Interviewer: A leucine on one of the target's helices lies in the middle of this site, with binder side chains all around it. The target is YALI0E21219p: MAKVSCDVSSSRRKSRKAHFSASSAERRILMSAPLSKELREKYKIRSLPIRKDDTVTVARGAYKGREGKVSQVYRLKFSVQVNSVSKDKASGAAVPVNFNASKLLITSLNLDADRKALIKRKSGVDCE

The starting design is a 77-residue minibinder: GREERRIRRVLIRRVRYLIREVREIRRRNPGNSRKARRARRILRMLYRLLRMLRRKKSSVPVEFRYFIRIYEEVQRL

Folding the sequences together gives this model.
Amino acid sequence: MAKVSCDVSSSRRKSRKAHFSASSAERRILMSAPLSKELREKYKIRSLPIRKDDTVTVARGAYKGREGKVSQVYRLKFSVQVNSVSKDKASGAAVPVNFNASKLLITSLNLDADRKALIKRKSGVDCE
Amino acid sequence: GREERRIRRVLIRRVRYLIREVREIRRRNPGNSRKARRARRILRMLYRLLRMLRRKKSSVPVEFRYFIRIYEEVQRL
């Protein structure tokens, strides 16, 4: 038997089917950040998926203690950027720092209708 | 695939974060209260999941579902 060529096509199709899939709500859990003690007591929730315009404090790492507003949430990269936190390159240009959401602490929530509904669904607390 | 490796890395980071959080909850609730017992059980699940992630013995969808179960348990602590 000279060669087995029959599996090349099958392998390519199986490779394409290895893509991870989960609901968007479940994937957002990977982007959750803990709430401050005040917010936990107010909303009876320990953490929420982080949103643009949430106010956060960096809880761990080299930038611990820095506060700022979330400027970007990159779900494909699982990264969060904060307005007031950047680092300087040798050229003098400021470059945003990417954070894992688990290193951030939410101190103020961006409350829109969807966020209020999420809070009510998770803990039963009505928001204003 | 590349996406699966990225997700597994994120899961490892989040599991390590939850271990720290639940250990703190356990420290603040000494003895054998309901919260203390739940915290110990959740820690066992977290360490089990961490081993699964590091050994790559299971698939990412299975690891992710287990993480969601644990995450929900932590929210109720």

How much is experimental?

Designer: Nothing: every structure and outcome is a computed prediction. The binder's first and third helices meet that leucine, target L30. Each round is compared with the reference, the best design so far. Replacements are always in the binder, and the residues they contact are the target's.

Interviewer: Take R6M with R13S. R6 rests on F78, and R13 hydrogen-bonds to N100. Is this variant predicted to bind worse than the starting design?

Designer: Yes, worse. M6 lies against K77 and F78, but S13 hardly reaches N100. Losing that bond with nothing in return may be the cost.

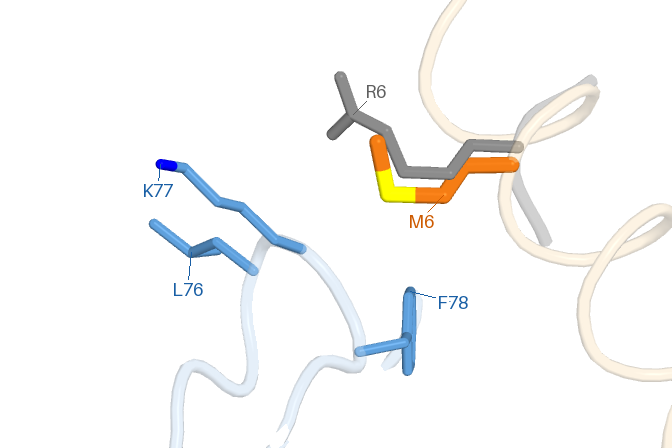
R6M near target K77 and F78, with the old side chain gray, the new one orange and target residues blue. Throughout, dashed lines are the polar contacts of just the one model drawn; only those that persist from model to model count as bonds in the text.

Interviewer: Next, R13F with R14D. R13 bonds to N100, R14 to the backbone of L30 and S32. Is the modelled binder tighter or looser?

Designer: Far looser, with no reliable placement. Neither new side chain can donate hydrogen bonds, a plausible cause.

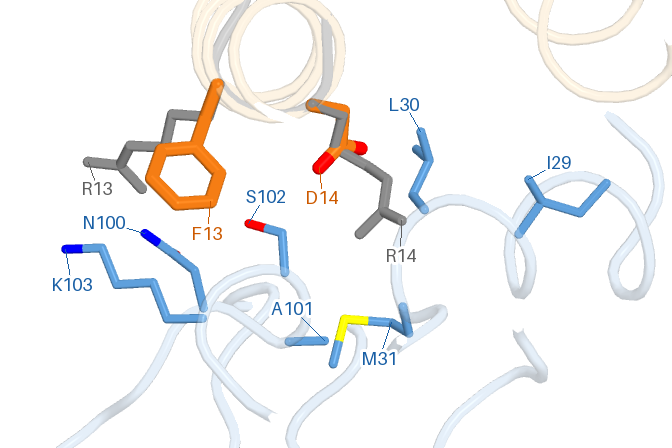
R13F and R14D overlaid on the earlier pose, near target L30 and N100.

Interviewer: V10 sits against L30 and F78, R13 against N100. Tighter or looser predicted binding after V10Q with R13S?

Designer: Tighter, and this becomes the reference. Q10 keeps the packing and bonds to N100 and the L30 backbone, though binder R14 loses its own L30 bond. Since R13S also appeared in a losing pair, glutamine probably supplies the gain.

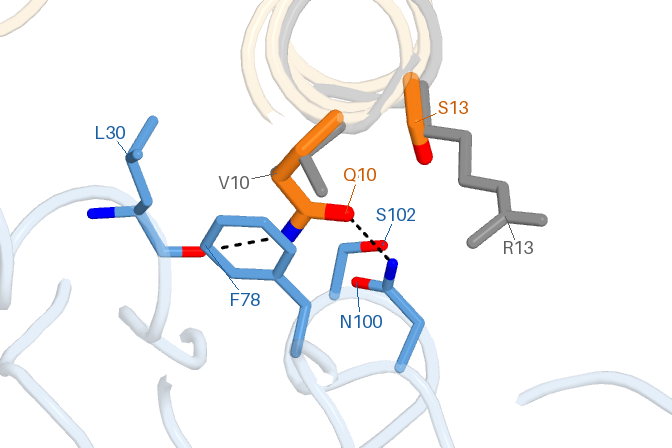
V10Q and R13S beside target L30, F78 and N100.

Interviewer: E21 forms a salt bridge with R46, and I68 contacts I29. With E21M and I68L, would predicted binding suffer?

Designer: No, it holds about steady, so the reference stays. M21 only grazes R46, while L68 reaches E26 and I29. The bridge may be dispensable.

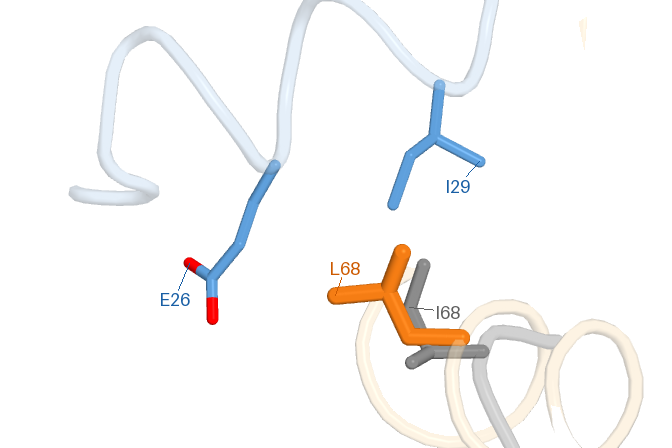
I68L beside target E26 and I29.

Interviewer: Q75 bonds to S47, backbone included. Is predicted binding gained or reduced with Q75N?

Designer: Greatly reduced. Asparagine is one carbon shorter and apparently falls short of S47 here. Binder Q10 also loses its L30 backbone bond.

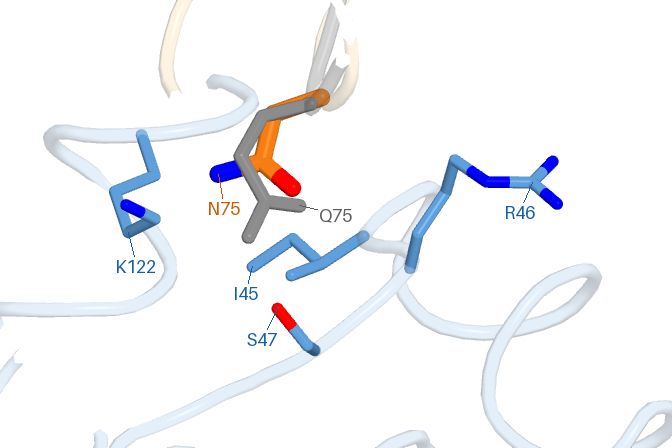
Q75N near target R46 and S47.

Interviewer: Now G1S, L11N and R20L. G1 brushes A18, L11 leans on L30, and R20 sits near the similarly charged R60. Is the prediction worse?

Designer: Yes, far worse, with no dependable pose. A polar group against the hydrophobic L30 is a suspect, but it isn't tested alone.

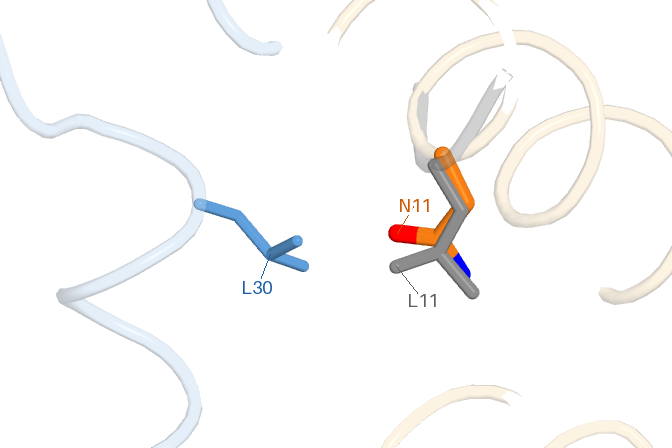
L11N overlaid on the earlier pose, beside target L30.

Interviewer: Consider F64H, F67Q and E72P. F64 covers F20, A22, E26 and L30, F67 meets L30, and E72 skims I29 and K122. Is the modelled complex tighter or looser?

Designer: Much looser, and its arrangement is uncertain. Polar replacements probably spoil the hydrophobic cover, and proline may disrupt the third helix.

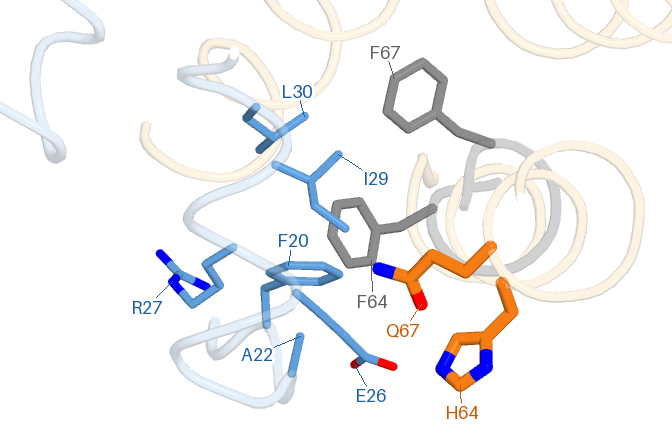
F64H and F67Q overlaid on the earlier pose, near target F20 and L30.

Interviewer: R6 contacts F78, and I7 contacts F20. Tighter or looser in the prediction after R6D with I7V?

Designer: Looser. V7 still meets F20, but D6 scarcely reaches F78, and binder Y71 and Q75 lose contacts too. Shorter side chains may leave this aromatic patch poorly covered.

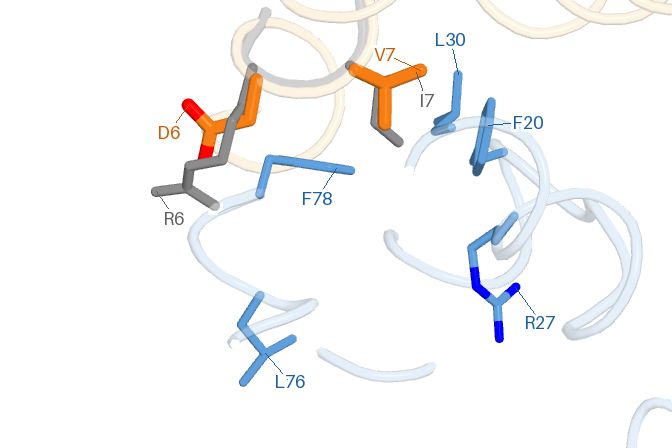
R6D and I7V near target F20 and F78.

Interviewer: Q10 bonds to L30 and N100, and E21 pairs with R46. Would Q10V with E21M hurt predicted binding?

Designer: Yes, severely, leaving no trustworthy pose. E21M was tolerated earlier, which points to Q10V. With serine at binder position 13, neither position can now bond to N100.

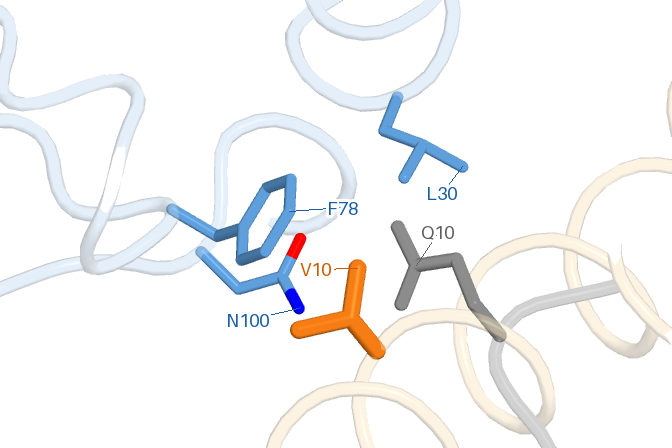
Q10V near target L30, F78 and N100.

Interviewer: R14 lies on L30 and S32 and bonds to the S32 backbone. Is computed binding gained or reduced with R14Q?

Designer: Gained, by a wide margin, making this the reference. Q14 bonds to the backbone of both L30 and S32, while binder Y17 gains a bond to R40 and binder F67 reaches I29. A compact, neutral amide seems to fit this backbone better than arginine.

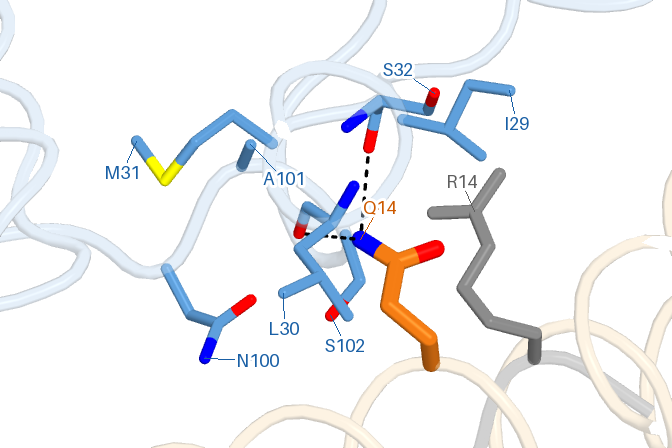
R14Q beside target L30 and S32.

Interviewer: Try E21M, P61G and Q75N. E21 bridges to R40 and R46, P61 touches F20, and Q75 bonds to R46 and S47. Is predicted binding worse?

Designer: No, it's comparable, and the reference stands. M21 lies on P34 and R46, and G61 largely leaves F20. Here N75 does reach the R46 and S47 backbone, perhaps explaining why it is tolerated.

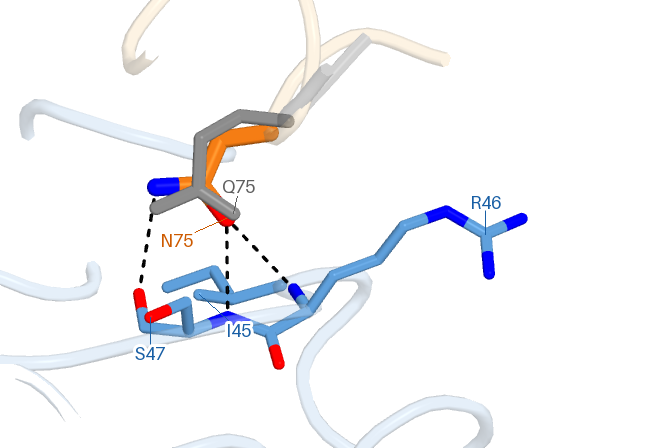
Q75N beside target R46 and S47.

Interviewer: And R28E with Q75N? R28 has no stable partner, and Q75 holds R46 and S47. Do you expect a tighter or looser binder?

Designer: Looser. E28 finds no partner either, and N75 loses the backbone bonds. Asparagine's reach seems unreliable, though R28E could contribute.

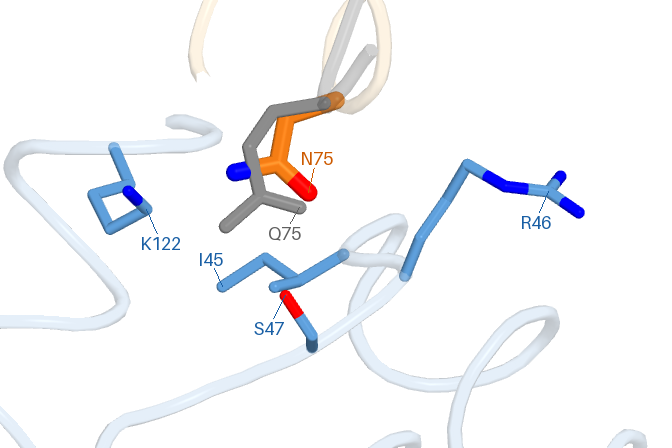
Q75N near target R46, S47 and K122.

Interviewer: G1 makes no lasting contact, and E21 pairs with R40 and R46. Tighter or looser modelled binding after G1S with E21M?

Designer: Neither, really, so we keep the reference. S1 stays free, and M21 settles on P34 and R46. Packing may compensate for the lost salt bridges.

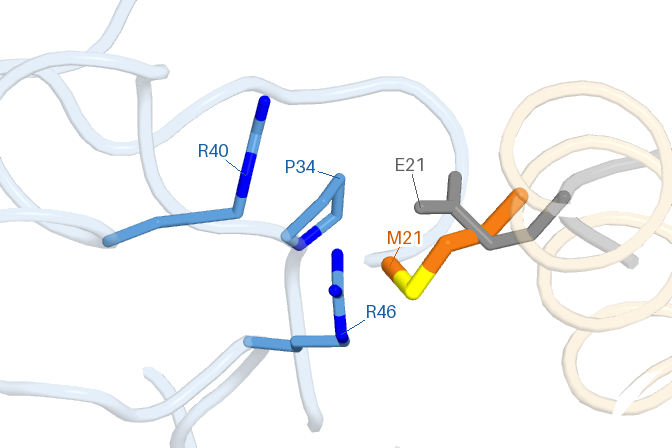
E21M among target P34, R40 and R46.

Interviewer: What of S13L, I68K and Q75V? S13 grazes N100 and S102, I68 meets I29, and Q75 bonds to R46 and S47. Would predicted binding suffer?

Designer: Yes, it would. L13 adds little, and K68 still meets I29. V75 rests on I45 and keeps a backbone bond to R46, but loses S47. That loss, or a charge beside I29, could be responsible.

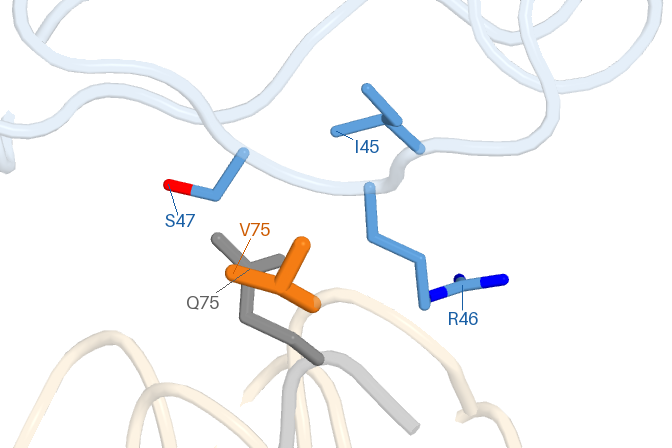
Q75V near target I45, R46 and S47.

Interviewer: Next come Q14W, Y17W and R20D. Q14 bonds to L30 and S32, Y17 contacts P34, R40 and S102, and R20 faces R60. Is predicted binding gained or reduced?

Designer: Sharply reduced, although D20 forms a salt bridge with R60. W17 retains only P34. W14 lies on S32, A33 and S102 without the backbone bonds, and binder Q10 loses L30. Bulk probably disrupts that network.

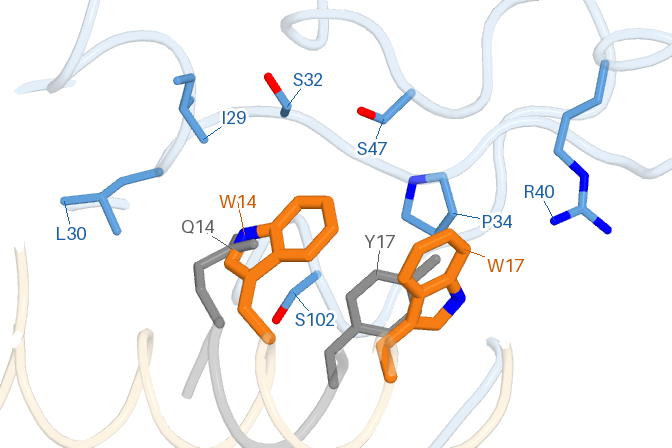
Q14W and Y17W near target L30, S32 and P34.

Interviewer: Take I7E, Q14L and E21L. I7 contacts F20 and F78, Q14 the L30 and S32 backbone, and E21 both R40 and R46. Is predicted binding worse?

Designer: Yes, far worse, with no credible pose. Leucine cannot make glutamine's bonds, and glutamate puts charge among aromatic rings. Either might explain it.

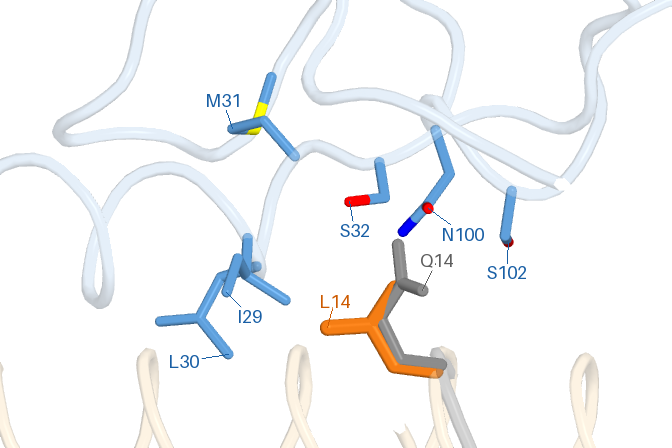
Q14L overlaid on the earlier pose, near target L30 and S32.

Interviewer: Now R6H, R65E and Y71L. R6 brushes L76 and F78, R65 has no regular partner, and Y71 lies on I29 and bonds to S32 and S47. Is this modelled as tighter or looser?

Designer: Far looser. H6 meets F78 and E65 stays free, but L71 hardly touches I29. Losing tyrosine's ring and hydroxyl is the likeliest cause.

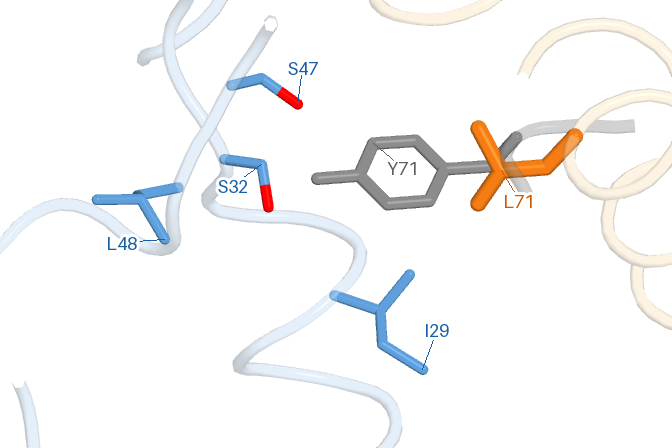
Y71L near target I29, S32 and S47.

Interviewer: R2 has no consistent contact, Y17 meets P34, R40 and S102, and I25 touches R46. Tighter or looser predicted binding after R2P, Y17M and I25V?

Designer: Tighter, giving a new reference. P2 stays free, and V25 mostly leaves R46. M17 gives up the R40 bond but spreads over S32, P34 and S102, and binder R20 gains a bond to the S102 backbone. Flexible methionine may fit better, though no replacement is isolated.

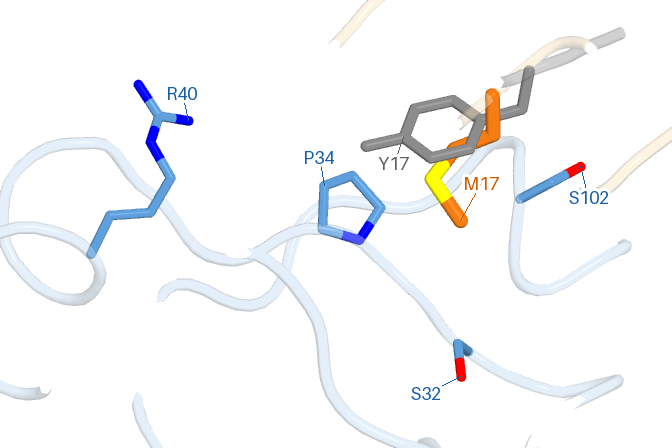
Y17M near target S32, P34, R40 and S102.

Interviewer: Which design is best overall?

Designer: That one, predicted to bind far better than the start. It carries R2P, V10Q, R13S, R14Q, Y17M and I25V: GPEERRIRRQLISQVRMLIREVREVRRRNPGNSRKARRARRILRMLYRLLRMLRRKKSSVPVEFRYFIRIYEEVQRL

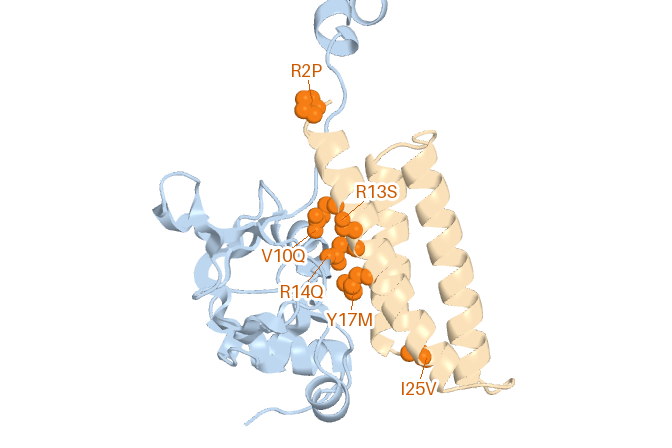
The final complex, target pale blue and binder pale orange, with changed side chains as orange spheres.

Interviewer: What does this target want from a binder?

Designer: The predictions favor glutamines at binder positions 10 and 14, bonding to target N100 and the backbone of L30 and S32. Around them, they favor hydrophobic binder residues I7, L11, F64, F67 and I68 over target F20, I29, L30 and F78. Binder Y71 and Q75 supply hydrogen bonds at target S32 and S47, and methionine appears to suit binder position 17, while position 21 accepts glutamate or methionine.

They discourage polar groups in the hydrophobic patch, acidic or hydrophobic side chains at binder position 14, and shorter ones at 71 or 75, although much of that evidence comes from combined replacements.